Side chain by side chain: a nanobody against a GGDEF domain-containing protein

The starting design is a 120-residue nanobody with no clearly defined position on its target, a GGDEF domain-containing protein from Nitrobacteraceae. Every structure and binding outcome here is computed, and none is measured in an assay.

The target, possibly one domain of the full protein: MNDLHTWLSQQHHGLRTFRTFQQKLETLGRDDPAQRGLCRLLSGLVGSYVEAFDEAPLPVEVADGAYHRLLTLVASIDLNADADRRIADINRVAESRLWQ

The starting binder: QVQLVESGGGLVQAGGSLRLSCAASGFTLSDYFMGWYRQAPGKQRELVAAIYPSGRTVYADFVEGRFTISRGNAKNTVYLQMNSLSVEDTAVYYCATVPVDSYGPYEMYWGQGTQVTVSS

Folding the sequences together gives this model.
């Protein structure tokens, strides 16, 4: 997850960033069993946003908001935390949306 | 109320060192993600280093072992030790945090920033 956070922090806020992030999540979840559940949840969250705007206008304000929400979620995840914190992180991602 | 105040920026020659401080108030710093970000003119803000409640640290690739993030819990302060500075490190440096237990939309909280200028 740390490499994804660093990568994301350097990207433009367009929809292509989210498509690429989803691909990176799929690779990470395949290669690291410890992060697989988290990667699958994040991929679903990003996928819902990508699907919602794939063939629709994407206002700059919506794109900026989605980027900062995703960055905030990714920044807040602590993979070295105890089980209770790890469960809380998973639930927080599951309850999130990237747009209003 | 969460407040973050950066200090320690300034002008330094290439190859020199600076130590940035971020004093936190309104919360216990060790309970939250704490990060240093930077923004050069005309560029997006980017992650430099982060420290998690667990004590785990993260660094951007461009840091190349030159910077160290740490925290002083007794002073509720996070630090960034920057060594071997180059002109490309010139930027405004911000510290940031994210509440981990917010029930509403949670956001990054940012300090006002401290300028770092590296001269050749």
């Amino acid at each position: 997850m740390n490499d994804l956070h660093t990568w994301l922090s350097q990207q433009h806020h367009g929809l292509r960033t989210f498509r690429t992030f989803q691909q990176k999540l799929e690779t990470l979840g395949r290669d690291d069993p410890a992060q697989r559940g988290l990667c699958r949840l994040l991929s679903g969250l990003v996928g819902s946003y990508v699907e919602a705007f794939d063939e629709a206008p994407l206002p700059v304000e919506v794109a900026d908001g989605a980027y900062h929400r995703l960055l905030t979620l990714v920044a807040s995840i602590d993979l070295n935390a105890d089980a209770d914190r790890r469960i809380a992180d998973i639930n927080r991602v599951a309850e999130s949306r990237l747009w209003q | 109320q969460v407040q973050l105040v950066e200090s320690g920026g300034g002008l330094v020659q290439a190859g020199g060192s600076l130590r940035l401080s971020c004093a936190a108030s309104g919360f216990t710093l060790s309970d939250y993600f704490m990060g240093w970000y930077r923004q050069a003119p005309g560029k997006q803000r980017e992650l430099v280093a982060a420290i998690y409640p667990s004590g785990r640290t993260v660094y951007a690739d461009f840091v190349e072992g030159r910077f160290t993030i740490s925290r002083g819990n007794a002073k509720n302060t996070v630090y960034l030790q920057m060594n071997s500075l180059s002109v490309e490190d010139t930027a405004v440096y911000y510290c940031a945090t994210v509440p981990v237990d917010s029930y509403g939309p949670y956001e990054m909280y940012w300090g006002q920033g401290t300028q770092v200028t590296v001269s050749s």

Numbering runs sequentially along each chain and follows no antibody scheme. Each round mutates the working design, the best binder so far, and is judged against it.

Round 1 combines p.Tyr52Val + p.Pro53Ala + p.Tyr106Trp across CDR2 and CDR3, where the original contacts are unknown. This variant is predicted to lose affinity. It also lacks a settled position, and no single mutation can be blamed.

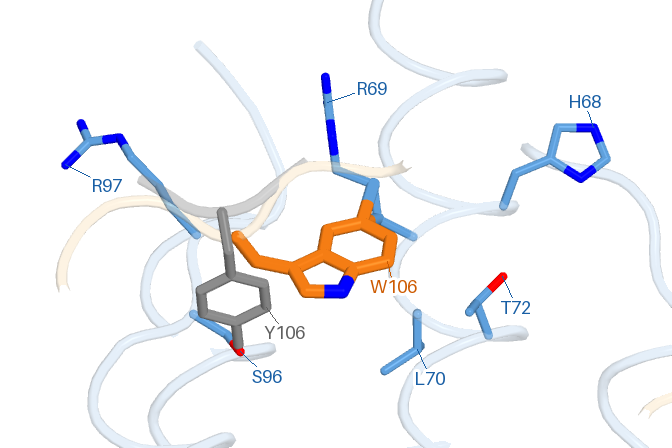
The p.Tyr106Trp site, old binder overlaid on the new pose, with the old side chain gray, the new one orange, and target residues including His68, Thr72 and Ser96 blue. Dashes in these pictures mark polar contacts in a single prediction; only those that persist from model to model count as bonds in the text.

Round 2 tries p.Phe33Thr in CDR1, replacing a ring with no assignable partners. The predicted effect on binding is unfavorable. Placement remains uncertain, so contacts offer no explanation.

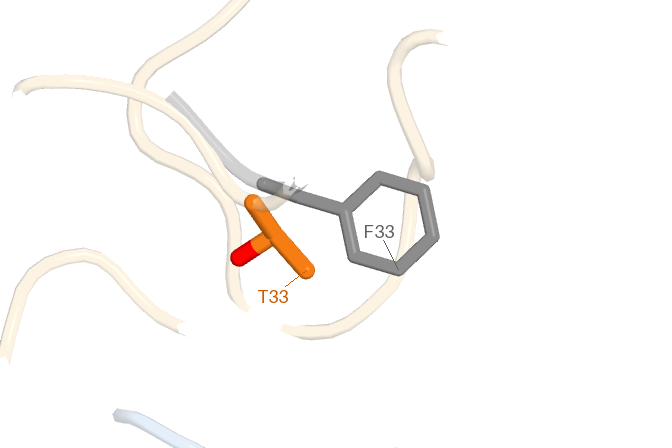
The p.Phe33Thr site, old binder overlaid on the new pose, with no target residue near enough to draw.

Round 3 makes p.Thr57Ile + p.Val58Thr + p.Glu107Asp in CDR2 and CDR3, again without known contacts. The prediction against the target: favorable. This becomes the working design, and it has a defined pose. Binder Thr58 rests against target Asn2 and hydrogen-bonds to it, Asp107 grazes target Thr72, and Ile57 has no consistent partner. The new hydroxyl at 58 may help, but its contribution is not isolated.

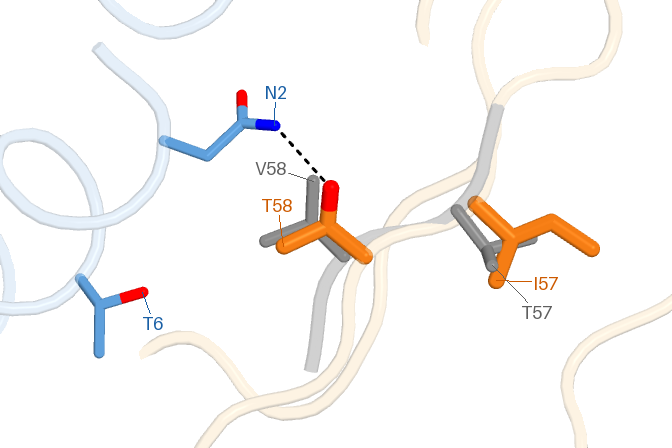
The p.Thr57Ile + p.Val58Thr sites with target Asn2 and Thr6.

Round 4 introduces p.Tyr52Lys in CDR2, where the tyrosine lies against target Ile77 and Asp78. The variant is expected to lose much of its affinity, and its pose becomes uncertain. A flexible, charged chain probably cannot replace the ring's broad surface, even with an aspartate nearby.

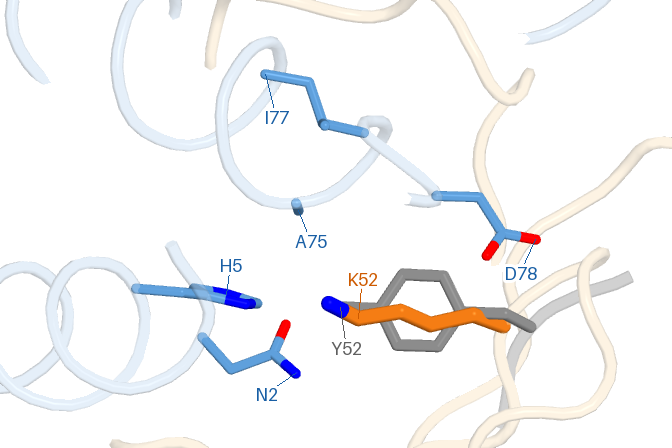
The p.Tyr52Lys variant overlaid on the earlier pose, with target His5, Ile77 and Asp78.

Round 5 combines p.Phe33Val + p.Ser54Thr + p.Asp107Asn. Binder Phe33 presses on target His5 and Ala75, Ser54 hydrogen-bonds to target Asp78 and touches Asn80, and Asp107 brushes target Thr72. The computed verdict is strongly unfavorable. No reliable placement survives, and the mutations' effects cannot be separated.

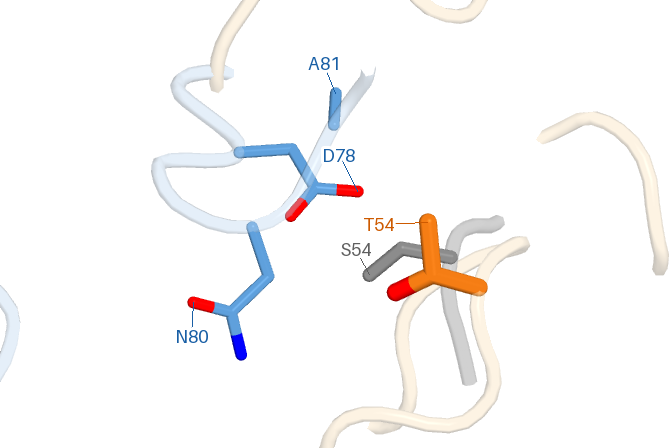
The p.Ser54Thr site overlaid on the earlier pose, with target Asp78, Asn80 and Ala81.

Round 6 changes that CDR2 serine alone with p.Ser54His, at a site with both backbone and side-chain hydrogen bonds to target Asp78. The modelled result: unfavorable. The binder no longer settles, perhaps because a bulky ring fits poorly where a small hydroxyl sits.

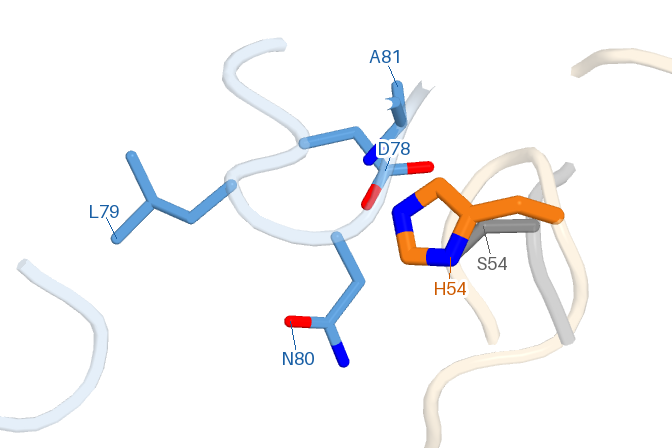
The p.Ser54His variant overlaid on the earlier pose, with target Asp78, Leu79 and Asn80.

Round 7 tests p.Met108Ile in CDR3, where methionine lightly touches target Leu71, Thr72 and Ala75. Predicted affinity falls sharply, and the pose loses definition. Such faint contacts do not explain so large an effect.

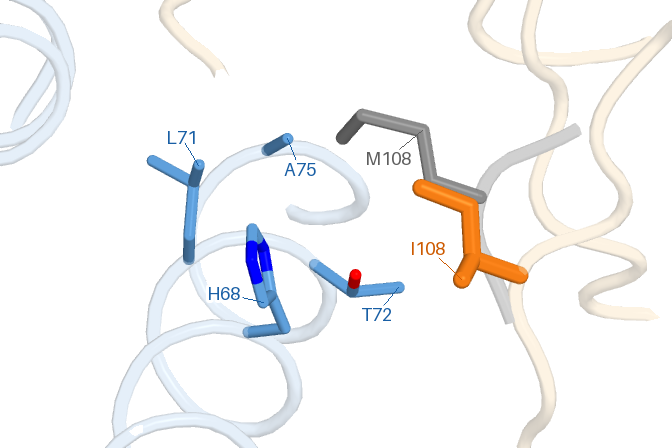
The p.Met108Ile site with target His68, Leu71, Thr72 and Ala75.

Round 8 makes p.Thr58Arg, replacing the CDR2 threonine that hydrogen-bonds to target Asn2. The computed call is very unfavorable. The binder cannot be placed reliably, suggesting that a long, charged side chain is ill suited to this close polar contact.

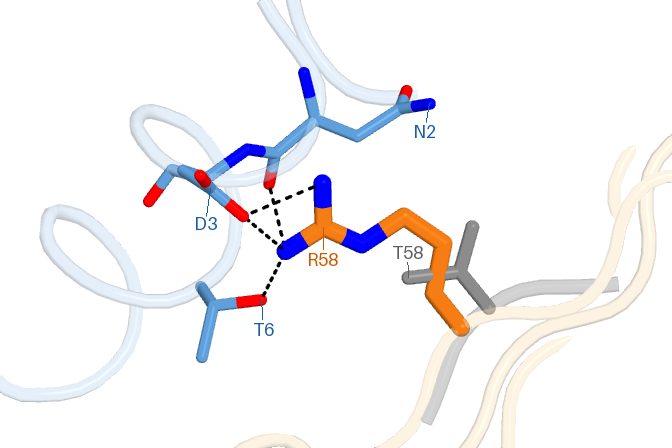
The p.Thr58Arg site with target Asn2, Asp3 and Thr6.

Round 9 tries p.Tyr52His on the ring beside target Ile77 and Asp78. The prediction: strongly unfavorable, with no dependable pose. Histidine is aromatic but smaller and more polar, so this result and the lysine one suggest that tyrosine's size or hydroxyl matters.

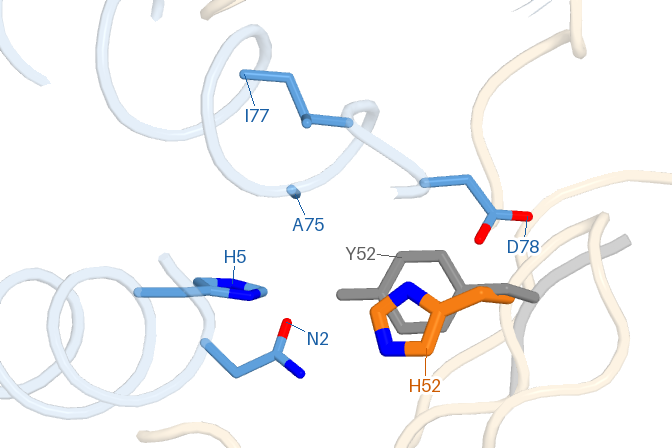
The p.Tyr52His variant overlaid on the earlier pose, with target His5, Ile77 and Asp78.

Round 10 introduces p.Val98Glu in CDR3, where valine nestles against target Thr72 and Ser76. The variant suffers a large loss of predicted affinity and has no clear position. Burying a carboxylate against these uncharged helix residues probably costs more in lost hydration than it returns.

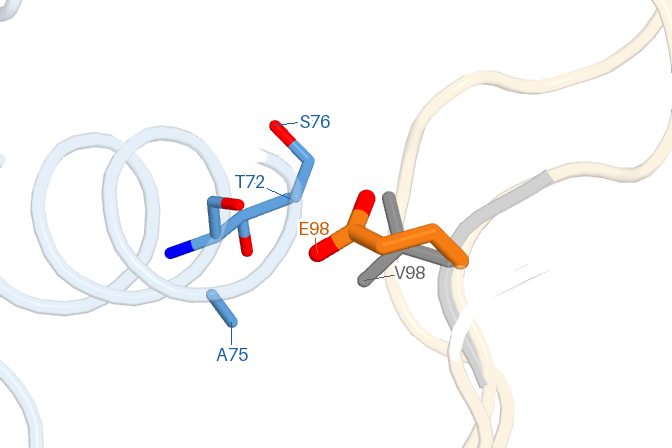
The p.Val98Glu variant overlaid on the earlier pose, with target Thr72, Ala75 and Ser76.

Round 11 tests p.Met108Gln at the methionine skimming target Leu71, Thr72 and Ala75. The modelled effect is strongly unfavorable, leaving the pose unresolved. Glutamine is about as long as methionine, so its polarity is a plausible cause.

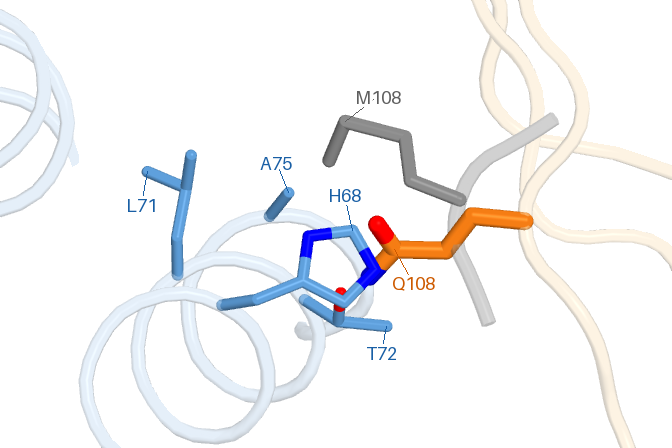
The p.Met108Gln variant overlaid on the earlier pose, with target Leu71, Thr72 and Ala75.

Round 12 puts p.Met108Asn at the same light contact. The expected effect on binding: strongly unfavorable. Placement is again uncertain, consistent with a position that tolerates polar amides poorly.

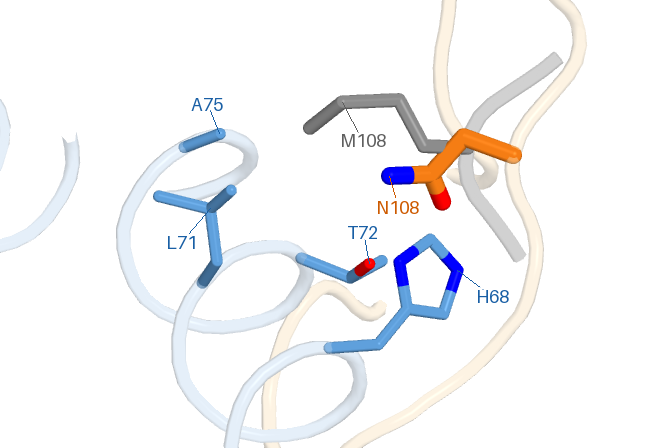
The p.Met108Asn variant overlaid on the earlier pose, with target Leu71, Thr72 and Ala75.

Round 13 makes p.Leu29Val in CDR1, at a leucine with no lasting target contact. The variant gains greatly in predicted affinity and becomes the working design. Valine has no regular partner either, so contacts do not explain the gain. It may alter how the loop sits on the nanobody's core.

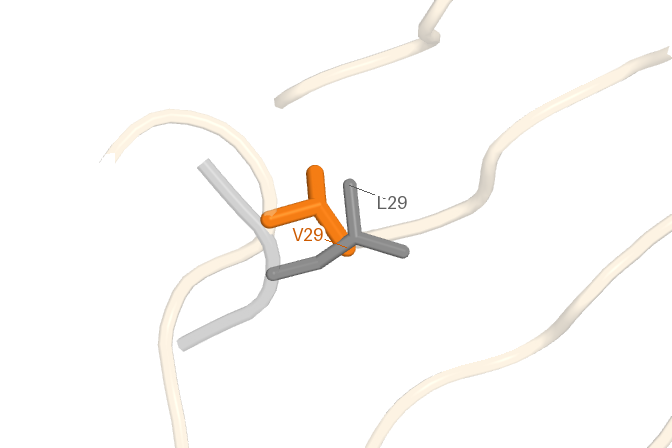
The p.Leu29Val site, with no target residue near enough to draw.

Round 14 tries p.Tyr106Ala in CDR3, where tyrosine leans on target Thr72, Leu73 and Arg92 and hydrogen-bonds to Ser96. The computed call is favorable, and the mutation is kept. Alanine only brushes target Thr72, Leu73, Ser76 and Arg92.

Elsewhere, binder Arg56 gains a salt bridge to target Asp3, binder Thr58 gains a hydrogen bond to target Thr6, and binder Leu47 shifts from target His5 to Ser9. Binder Tyr37 and Glu46 lose their hydrogen bonds to target His5 and Gln10, respectively. Removing the ring seems to let the whole nanobody reseat.

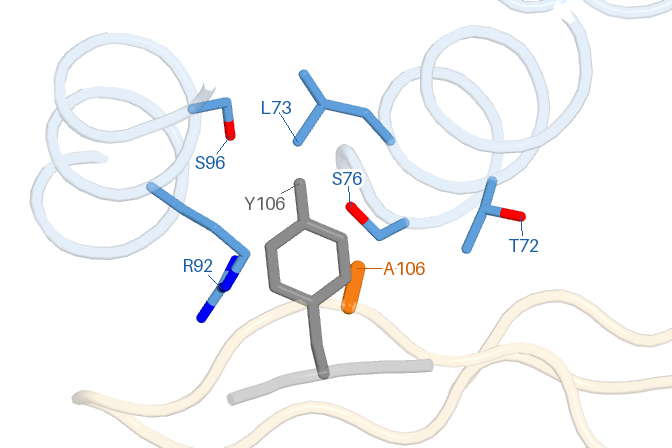
The p.Tyr106Ala site with target Thr72, Leu73, Ser76, Arg92 and Ser96.

Round 15 introduces p.Tyr59Trp in CDR2, where tyrosine just reaches target Thr6. The prediction: unfavorable. Tryptophan makes the same glancing contact. Binder Tyr37 and Leu47 regain target His5, and Leu47 trades its packing against target Ser9 for a backbone hydrogen bond. Binder Tyr52, however, loses its packing against target Asn2 and its hydrogen bond to His5, which may outweigh those gains.

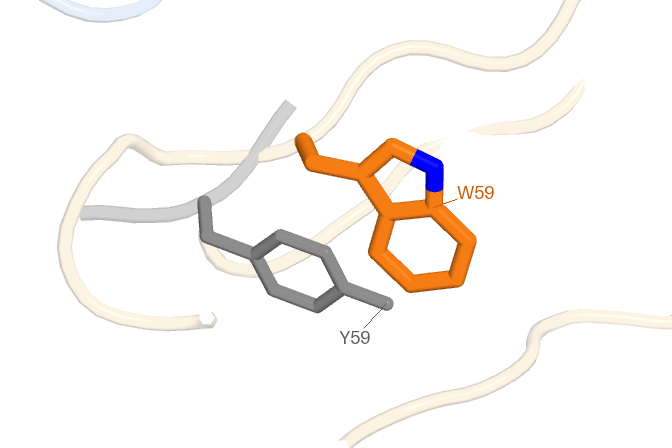
The p.Tyr59Trp site, with no target residue near enough to draw.

Round 16 tests p.Met108Thr, with the methionine now resting against target Thr72. The variant is predicted to lose a great deal of affinity, and it finds no settled pose. As with the amides, polarity may be the problem.

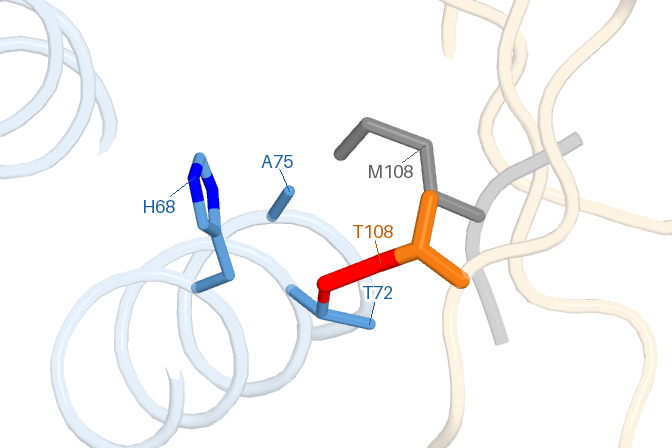
The p.Met108Thr site with target His68, Thr72 and Ala75.

Round 17 applies p.Met108Ile to that same methionine against target Thr72. The predicted effect is favorable, and the mutation is kept. Isoleucine only grazes target Thr72, so added contact is not the explanation. The same mutation fares far worse in round 7, before p.Leu29Val + p.Tyr106Ala, which suggests that one or both create a setting that suits a branched, nonpolar side chain.

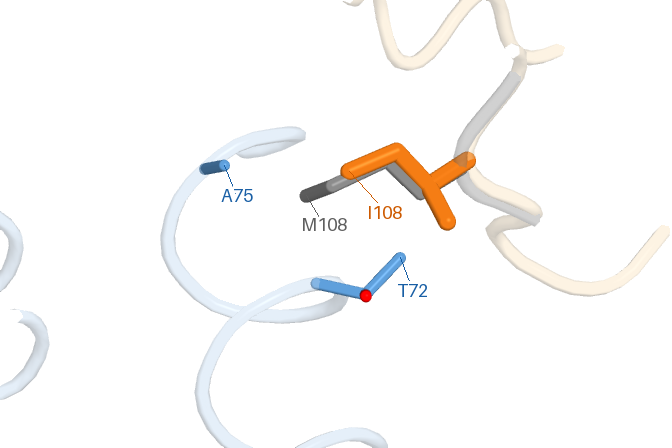
The p.Met108Ile site with target Thr72 and Ala75.

The best design overall carries p.Leu29Val + p.Thr57Ile + p.Val58Thr + p.Tyr106Ala + p.Glu107Asp + p.Met108Ile. It is predicted to bind far better than the start, with a confidently modelled interface.

Its sequence: QVQLVESGGGLVQAGGSLRLSCAASGFTVSDYFMGWYRQAPGKQRELVAAIYPSGRITYADFVEGRFTISRGNAKNTVYLQMNSLSVEDTAVYYCATVPVDSYGPADIYWGQGTQVTVSS

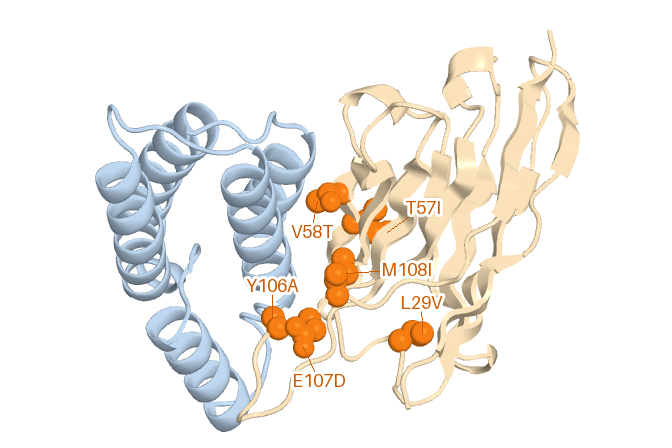
The whole final complex, target pale blue and binder pale orange, with side chains that differ from the start as orange spheres.

The predictions favor a binder that meets this mostly helical site with polar contacts from CDR2 and compact nonpolar side chains from CDR3. In CDR2, Tyr52 hydrogen-bonds to target His5, Thr6 and the Asn2 backbone, Arg56 pairs with target Asp3, and Thr58 hydrogen-bonds to target Thr6. Binder Pro53 and Ser54 fit against the target loop at Asp78 and Asn80. In CDR1, Phe33 spans target His5 and Ala75, while framework Gln44, Leu47 and Asp61 reach target His13, Ser9 and Gln10, respectively.

In CDR3, Val98 covers target Thr72 and Ser76, and Ala106 also meets Thr72. Binder Val100 lies against target Arg85 and Arg92, and binder Asp101 and Gly104 make backbone hydrogen bonds with that same Arg92. Several of these positions are never varied, so their importance is inferred from the modelled structure alone.

On the binder, the predictions favor keeping phenylalanine at 33 and tyrosine at 52, small hydroxyl side chains at 54 and 58, valine at 29 and 98, alanine at 106, and a nonpolar residue at 108 chosen to suit its surroundings. They disfavor extra bulk at 54, 58 and 59, charge at 52 and 98, and polar side chains at 108.